# Side-chain replacements in an antibody Fv against a Xanthomonas SmpA/OmlA protein

The target is a lipoprotein SmpA/OmlA domain-containing protein from Xanthomonas.

Target sequence: MQTAQDFDATAWKSQRGVAFEDNTRIYMTEALKQVIHVGMRREDVIALLGPPDYTEKGEITSTDAYYLGISPYAADTQEYDIQYQDGKVVSHRTVQG

Starting Fv, numbered sequentially along each chain: VH: QVQLQESGPGLVKPSETLSLTCTVSGFDVRFDELHWVRQAPGKGLEWLGVINPIRITIYNTPFTSRLTISVDTSKNQFSLKLSSVTAADTAVYYCARALKKRFAHWGQGTLVTVSS VL: EIVLTQSPDFQSVTPKEKVTITCRASQSIGDNLHWYQQKPDQSPKLLIKHASTLESGIPSRFSGSGSGTDFTLTINSLEAEDAATYYCQQKTNGIATFGQGTKLEIK

Modelled complex:
């Protein structure tokens, strides 16, 4: 359904810091999943998505988090997490807060 | 670097309103779940409530009639008001930021004593 | 409401012992159980997130295990600085609860 041609990196980047009531990132995750893949370099992901909203570092891995918004059926926030080992993507997914 | 700091009066008279402010840096209060937790002397941690990024509040059941949590986005602060206090409300009050279902960052805590 | 019950409430321990603290949830919470250490006059400090993931900067003698309703915090080879009160915590749909706490003291 959605393809790499459907992901709009400019639209994604423009939503950084936009209030969750108005933020469109939560609707872009299906397209996002198709352009982020295991093995991508972190610098290439950041070039595509812009800087993460926050980063959590472990001893072996690190995780960049991108805010998505609030779940429409719960009070919990949602974010897209991209986990790296040795500077390369090892997992990526939507995480509920 | 993420920091949270509680501020407010350390002494409150019975029947009055306890009012605290949490000043944060290193993140924007608009985008996180912002919680208050307290701890009476010698007791365990007691969750008080939360305000989320779309201003929905949820309060622990014993406090629903007395507690107000609010956010001031222009000052990057969030606040607690607890009305009609008694000595049972004497506690250390913590503000906290929740990330992925846990309290990742805590303030240092501030003791509030309710006494005549 | 999801109740967390810790065991034991109190334990007096000798340095270098292995210490185990349990937390039981009244309903399944998956791996969304987190452990905190609190020393006197300090704020709680996150030790273990999501049942088993060690927080950055926490010594490797701490570990966590479990899922669903039964969870364990383990301190392998206790050090004197580990004397503290330990809490488990969960948060579901914005509502958080804590266990009642487990106090560890040095013999």
């Amino acid at each position: 359904m959605q393809t790499a041609q459907d992901f709009d990196a400019t639209a994604w980047k423009s939503q950084r810091g936009v209030a969750f009531e108005d933020n469109t990132r939560i609707y872009m995750t299906e397209a996002l999943k198709q352009v982020i893949h295991v093995g991508m370099r972190r610098e290439d992901v950041i070039a595509l998505l812009g800087p993460p909203d926050y980063t959590e570092k472990g001893e072996i891995t690190s995780t960049d988090a991108y805010y998505l918004g609030i779940s429409p059926y719960a009070a919990d926030t949602q974010e897209y997490d991209i986990q790296y080992q040795d500077g390369k993507v090892v997992s990526h997914r939507t995480v509920q807060g | 670097q993420v920091q949270l700091q509680e501020s407010g009066p350390g002494l409150v008279k019975p029947s009055e309103t306890l009012s605290l402010t949490c000043t944060v840096s290193g993140f924007d209060v608009r985008f996180d779940e912002l919680h208050w937790v307290r701890q009476a002397p010698g007791k365990g941690l007691e969750w008080l409530g939360v305000i989320n990024p779309i201003r929905i509040t949820i309060y622990n059941t014993p406090f629903t009639s007395r507690l107000t949590i609010s956010v001031d986005t222009s000052k990057n602060q969030f606040s607690l008001k607890l009305s009609s206090v008694t000595a049972a409300d004497t506690a250390v009050y913590y503000c906290a930021r929740a990330l992925k279902k846990r309290f990742a960052h805590w303030g240092q805590g501030t003791l509030v004593t309710v006494s005549s | 409401e999801i109740v967390l019950t810790q065991s034991p409430d109190f334990q007096s321990v000798t340095p270098k012992e292995k210490v185990t603290i349990t937390c039981r949830a009244s309903q399944s919470i998956g791996d969304n159980l987190h452990w905190y250490q609190q020393k006197p006059d300090q704020s709680p400090k996150l030790l273990i997130k999501h049942a088993s993931t060690l927080e950055s900067g926490i010594p490797s003698r701490f570990s966590g295990s479990g899922s669903g309703t039964d969870f364990t915090l383990t301190i392998n080879s206790l050090e004197a600085e580990d004397a503290a009160t330990y809490y488990c915590q969960q948060k579901t749909n914005g509502i958080a609860t804590f266990g009642q706490g487990t106090k560890l003291e040095i013999k």

Every structure and binding outcome here comes from prediction rather than measurement.

## The VH loops

Problem: Is VH Ile54 to Lys good or bad for binding?

Solution: Bad, the prediction says. In CDR-H2, Ile54 rests against target Glu21 and Ile70. Lysine keeps only the Ile70 contact and forms no salt bridge with the glutamate, which suggests that a branched hydrophobic side chain suits this spot better than a flexible charged one. The starting design remains the baseline.

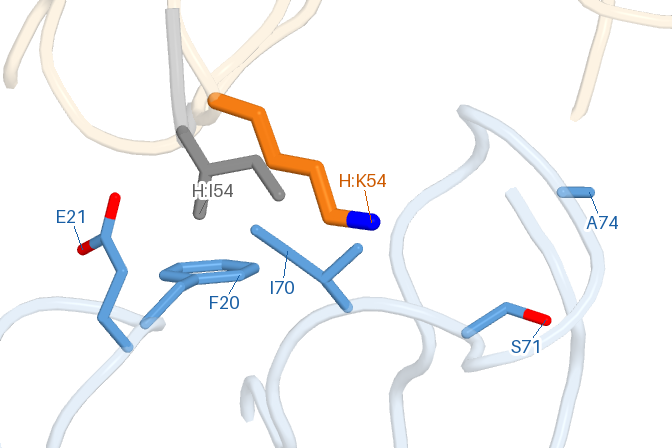
VH Ile54 to Lys, with the old side chain in gray, the new one in orange, and target residues including Phe20, Glu21 and Ile70 in blue. Throughout, dashed lines are the polar contacts of just the one model drawn; only those that persist from model to model count as bonds in the text.

Problem: Predict the effect of VH Lys101 to Tyr on complex formation.

Solution: Complex formation is predicted to be disfavored, so Lys101 stays. This CDR-H3 lysine forms a salt bridge with target Asp76 and lies against target Gly97, hydrogen-bonding to its backbone. Tyrosine trades all this for packing against target Gln96, apparently a poor exchange. VH Arg30 and Asp32 also lose their hydrogen bonds to the target, and VH Pro53 loses contact with target Ile70.

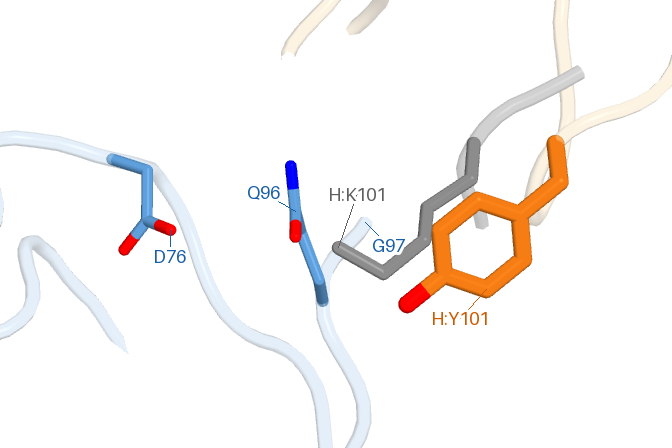
VH Lys101 to Tyr, beside target Asp76, Gln96 and Gly97.

Problem: Does combining VH Asp32 to Tyr with VH Lys100 to Ser make a weaker binder?

Solution: Yes, a far weaker one by prediction, and neither replacement is kept. Asp32 in CDR-H1 hydrogen-bonds to target Tyr67, while Lys100 in CDR-H3 forms salt bridges with target Glu56, Glu79 and Asp81. The mutant cannot be placed reliably on the target, so its contacts are unknown. Losing the charge pairing is a plausible cause, but the two replacements cannot be judged separately.

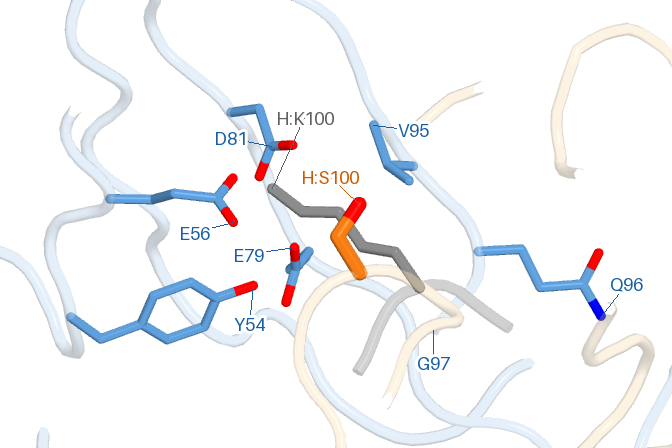
VH Lys100 to Ser, with target residues including Glu56, Glu79 and Asp81.

Problem: Would VH Glu33 to Tyr make the binder better?

Solution: Probably, yes: predicted binding improves, and this mutant becomes the baseline. Glu33 in CDR-H1 holds a negative charge close to target Asp76. Tyrosine removes that likely repulsion, hydrogen-bonds to the backbone and side chain of target Thr77, and packs against Thr77 and target Gly97.

Other contacts shift too. VH Leu99 now touches target Glu56, and VH Lys100 and Lys101 gain hydrogen bonds to target Tyr54 and Gln96, respectively. VH Arg30, Asp32 and Asn52 lose theirs, a cost that the gains seem to outweigh.

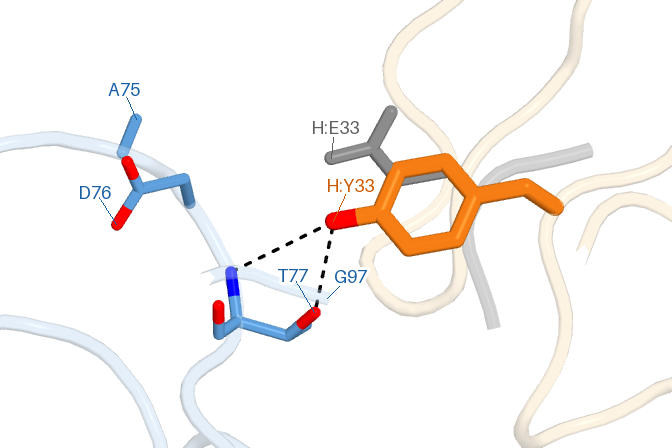
VH Glu33 to Tyr, beside target Ala75, Asp76, Thr77 and Gly97.

## The VL edge

Problem: How is the thermodynamic favorability of binding affected by VL Glu55 to Ser together with VL Lys91 to Tyr?

Solution: It is predicted to go up, and both replacements join the baseline. Neither old residue has a steady target contact at this stage. Ser55 in CDR-L2 only grazes target Glu59, Tyr91 in CDR-L3 finds no lasting partner, and VL Ser56 loses its packing against target Gly58. These contacts do not explain the gain. Removing a negative charge near an acidic surface may help, but neither replacement can be credited alone.

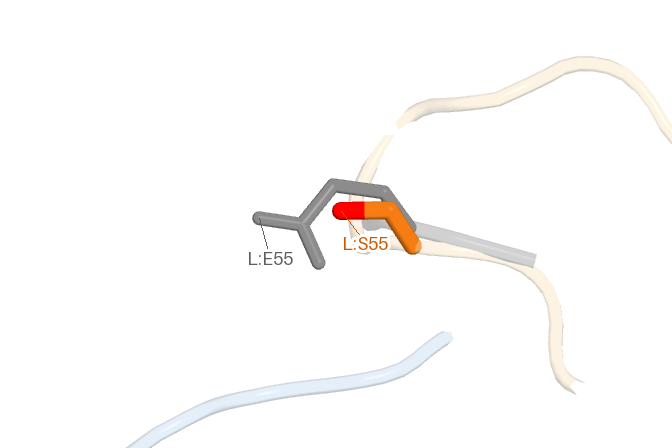
VL Glu55 to Ser, with no target residue close enough to be drawn.

## Around the acidic patch and target Thr77

Problem: In terms of binding, is VH Lys100 to Thr an improvement or a regression from the baseline?

Solution: A large predicted regression, so Lys100 stays. Besides pairing with target Glu56, Glu79 and Asp81, the lysine hydrogen-bonds to target Tyr54 and lies against target Val95. With threonine, no dependable model of the complex emerges. This single replacement isolates the position and suggests that the acidic patch needs a long, positively charged side chain.

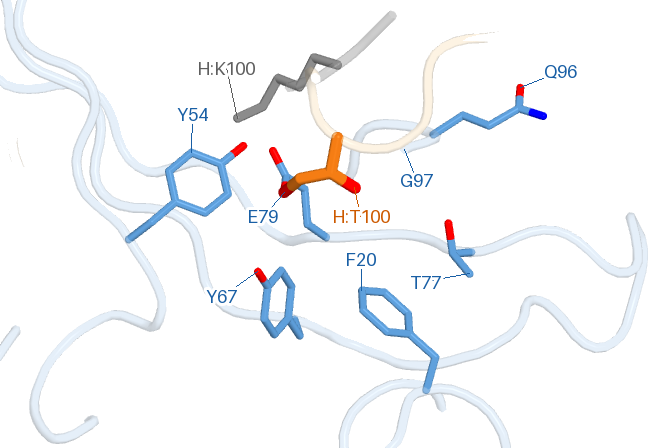
VH Lys100 to Thr, with target residues including Tyr54, Tyr67 and Glu79.

Problem: Good or bad for binding: VH Tyr33 to Phe?

Solution: Bad, as modelled, and the baseline is unchanged. Phenylalanine keeps the ring and its contact with target Gly97, but loses the hydrogen bonds and packing with target Thr77. Since the side chains differ only by a hydroxyl, that group probably anchors the ring against the threonine.

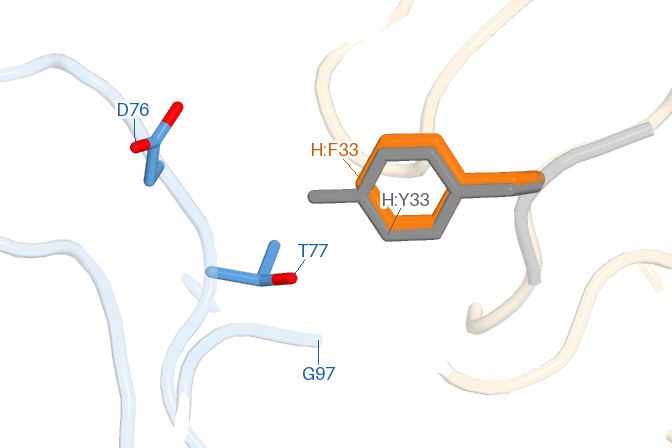
VH Tyr33 to Phe, beside target Asp76, Thr77 and Gly97.

Problem: Predict the effect of VH Tyr33 to Gln on complex formation.

Solution: It is predicted to be disfavored, so Tyr33 remains. Glutamine can form hydrogen bonds, yet here it merely brushes target Asp76 and Thr77, reproducing neither tyrosine's bonds nor its packing. Polarity alone seems insufficient without a rigid ring to position the polar group.

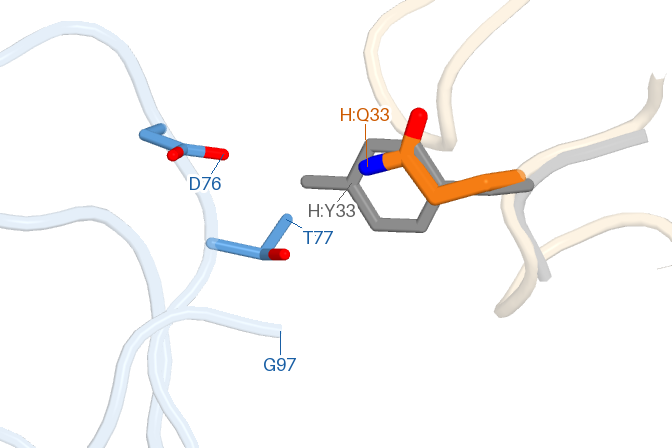
VH Tyr33 to Gln, beside target Asp76, Thr77 and Gly97.

Problem: Might VH Lys100 to Asn, combined with VL Ser56 to Asp, make this a weaker binder?

Solution: Yes, predicted binding is much weaker, and both replacements are dropped. Asn100 loses the lysine's salt bridges and only skims target Tyr54, Asp81, Val95 and Gln96. In CDR-L2, Asp56 keeps serine's contact with target Lys57 but brings a negative charge near target Glu59. A new salt bridge from VL Lys49 to target Glu56 does not compensate. Both replacements may hurt, though the threonine mutant suggests that losing Lys100 could be enough.

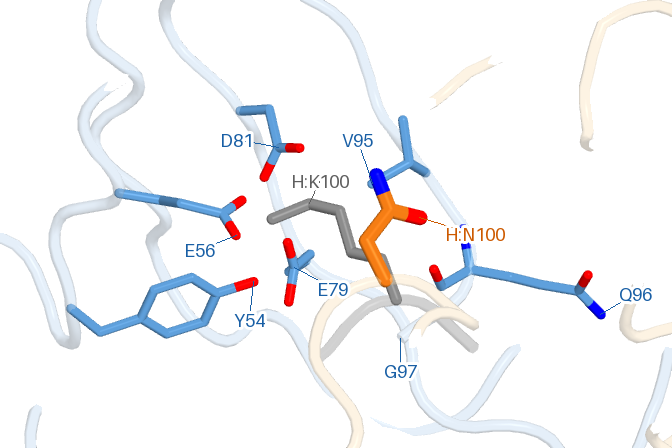
VH Lys100 to Asn, with target residues including Tyr54, Glu56, Glu79 and Asp81.

Problem: Would VH Leu99 to Arg make the binder better?

Solution: Probably not; it looks worse in the prediction, and Leu99 is retained. This CDR-H3 leucine sits against target Tyr54 and Glu56. Arginine keeps the Tyr54 contact, reaches target Gly97 and forms a salt bridge with target Glu79, while VL Lys49 pairs with target Glu56. The added contacts do not explain the decline. Possibly a bulky charge is costly to bury beside VH Lys100, which already engages the same Glu79.

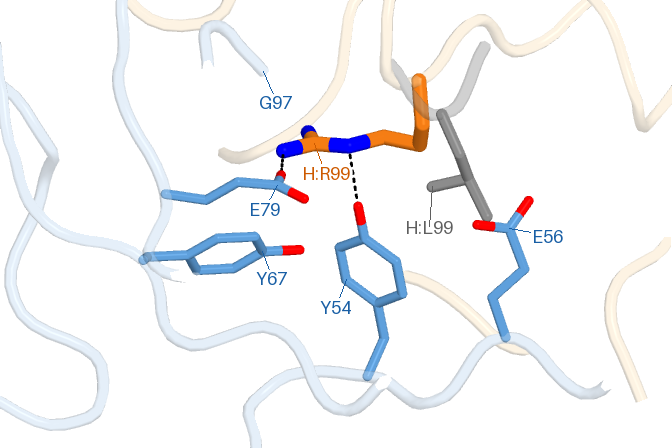
VH Leu99 to Arg, with target residues including Tyr54, Glu56, Glu79 and Gly97.

Problem: How does VH Tyr33 to Asp affect the thermodynamic favorability of binding?

Solution: It is computed to go down, and the baseline stands. Aspartate makes no lasting target contact, giving up tyrosine's hold on target Thr77 and Gly97. It also returns a negative charge to a position where glutamate seems unwelcome. VH Arg30 and Asp32 regain their hydrogen bonds, and VH Phe31 picks up target Ala19, but these apparently cannot substitute for the tyrosine.

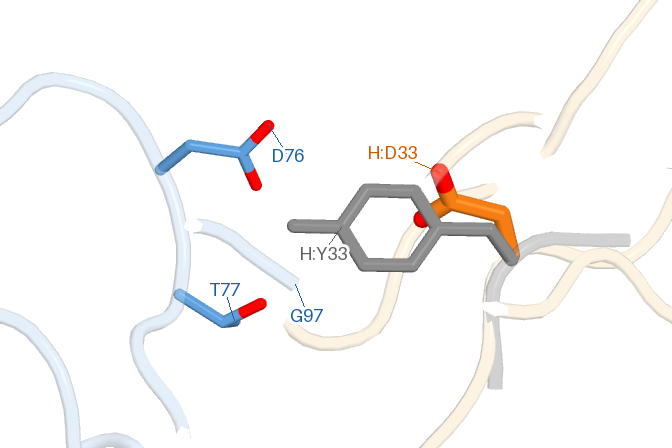
VH Tyr33 to Asp, beside target Asp76, Thr77 and Gly97.

Problem: For binding, is VH Arg102 to Lys an improvement or a regression?

Solution: Neither; it is predicted to perform about on par, and the baseline keeps Arg102. Either residue at this CDR-H3 position forms a salt bridge with target Glu56, so the positive charge seems to matter more than the group that carries it.

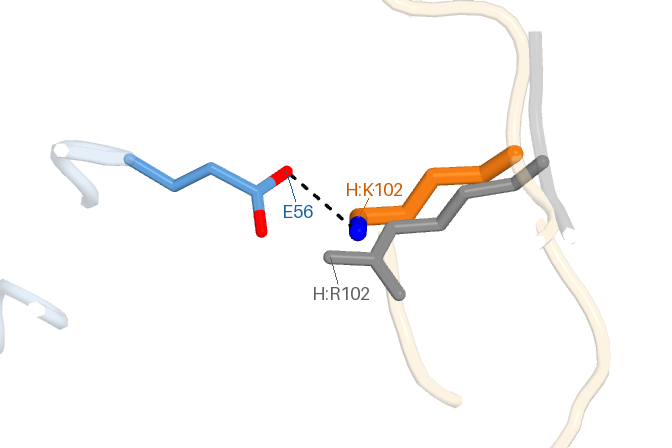
VH Arg102 to Lys, beside target Glu56.

Problem: Good or bad for binding: VH Pro53 to Gln together with VH Leu99 to Arg?

Solution: Very bad, by prediction, and neither is kept. Gln53 in CDR-H2 preserves proline's packing against target Phe20 and Thr77 and adds a hydrogen bond to that threonine. Arg99 again gives up packing against target Glu56 and pairs with target Glu79. Meanwhile, VH Tyr33 loses its packing and side-chain hydrogen bond with target Thr77, and VH Lys100 loses contact with target Val95. The decline exceeds that of Arg99 alone, so glutamine may add harm here by competing with Tyr33 or loosening the loop.

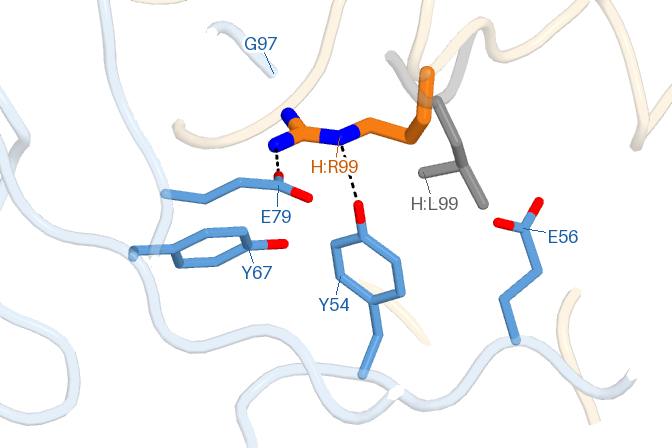
VH Leu99 to Arg in the double mutant, with target residues including Tyr54, Glu56 and Glu79.

## Along CDR-H1

Problem: Predict the effect of VH Asp32 to Asn on complex formation.

Solution: Complex formation is predicted to be favored, and Asn32 enters the baseline. Old and new side chains alike only graze target Tyr67, so direct contacts do not account for the gain. Asparagine is similar in size but neutral, which may ease longer-range repulsion from the acidic target surface.

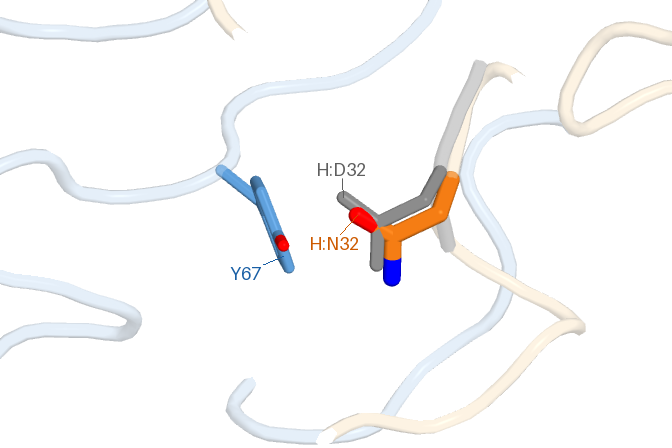
VH Asp32 to Asn, beside target Tyr67.

Problem: Does VH Val29 to Ile make the antibody a weaker binder?

Solution: Not weaker, just about equivalent in the prediction, so Val29 stays. Neither side chain touches the target consistently, and a slightly larger hydrophobic residue presumably changes little at the interface.

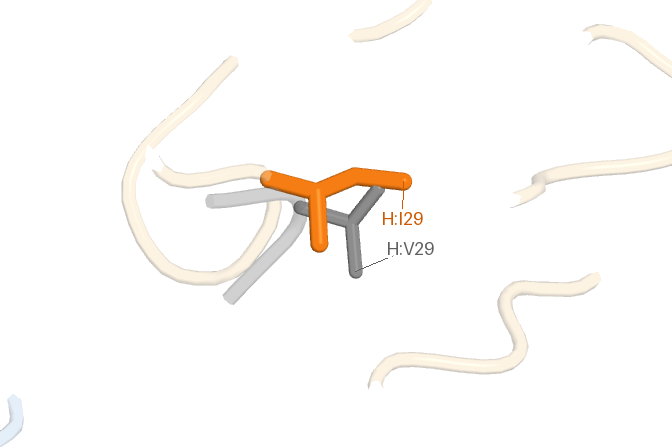
VH Val29 to Ile, with no target residue close enough to be drawn.

## The whole interface

The best design carries VH Asp32 to Asn, VH Glu33 to Tyr, VL Glu55 to Ser and VL Lys91 to Tyr. Its predicted binding is far better than that of the starting design.

Final sequence: VH: QVQLQESGPGLVKPSETLSLTCTVSGFDVRFNYLHWVRQAPGKGLEWLGVINPIRITIYNTPFTSRLTISVDTSKNQFSLKLSSVTAADTAVYYCARALKKRFAHWGQGTLVTVSS VL: EIVLTQSPDFQSVTPKEKVTITCRASQSIGDNLHWYQQKPDQSPKLLIKHASTLSSGIPSRFSGSGSGTDFTLTINSLEAEDAATYYCQQYTNGIATFGQGTKLEIK

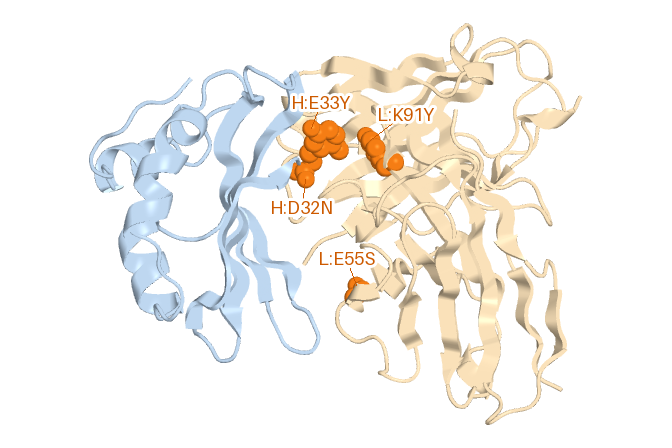
The final complex, with the target in pale blue, the binder in pale orange, and side chains that differ from the start as orange spheres.

Above all, the predictions favor lysine at VH position 100, reaching target Glu56, Glu79 and Asp81. They prefer lysine to tyrosine at VH 101 and accept arginine or lysine at VH 102. At VH 33 they favor tyrosine, whose ring and hydroxyl together engage target Thr77 and Gly97.

Nonpolar packing comes from VH Pro53, Ile54 and Leu99, along with the untested VH Phe31, which lies against target Gly17, Val18, Phe20 and Tyr67. VL Lys49, Ser56 and Gly57 add contacts with target Glu56, Lys57 and Glu59, respectively.

The predictions favor neutral asparagine over aspartate at VH 32, and argue against acidic residues at VH 33 or short neutral ones at VH 100. They also discourage adding positive charge simply because the site is acidic: at VH 54 and 99, the hydrophobic side chains fare better.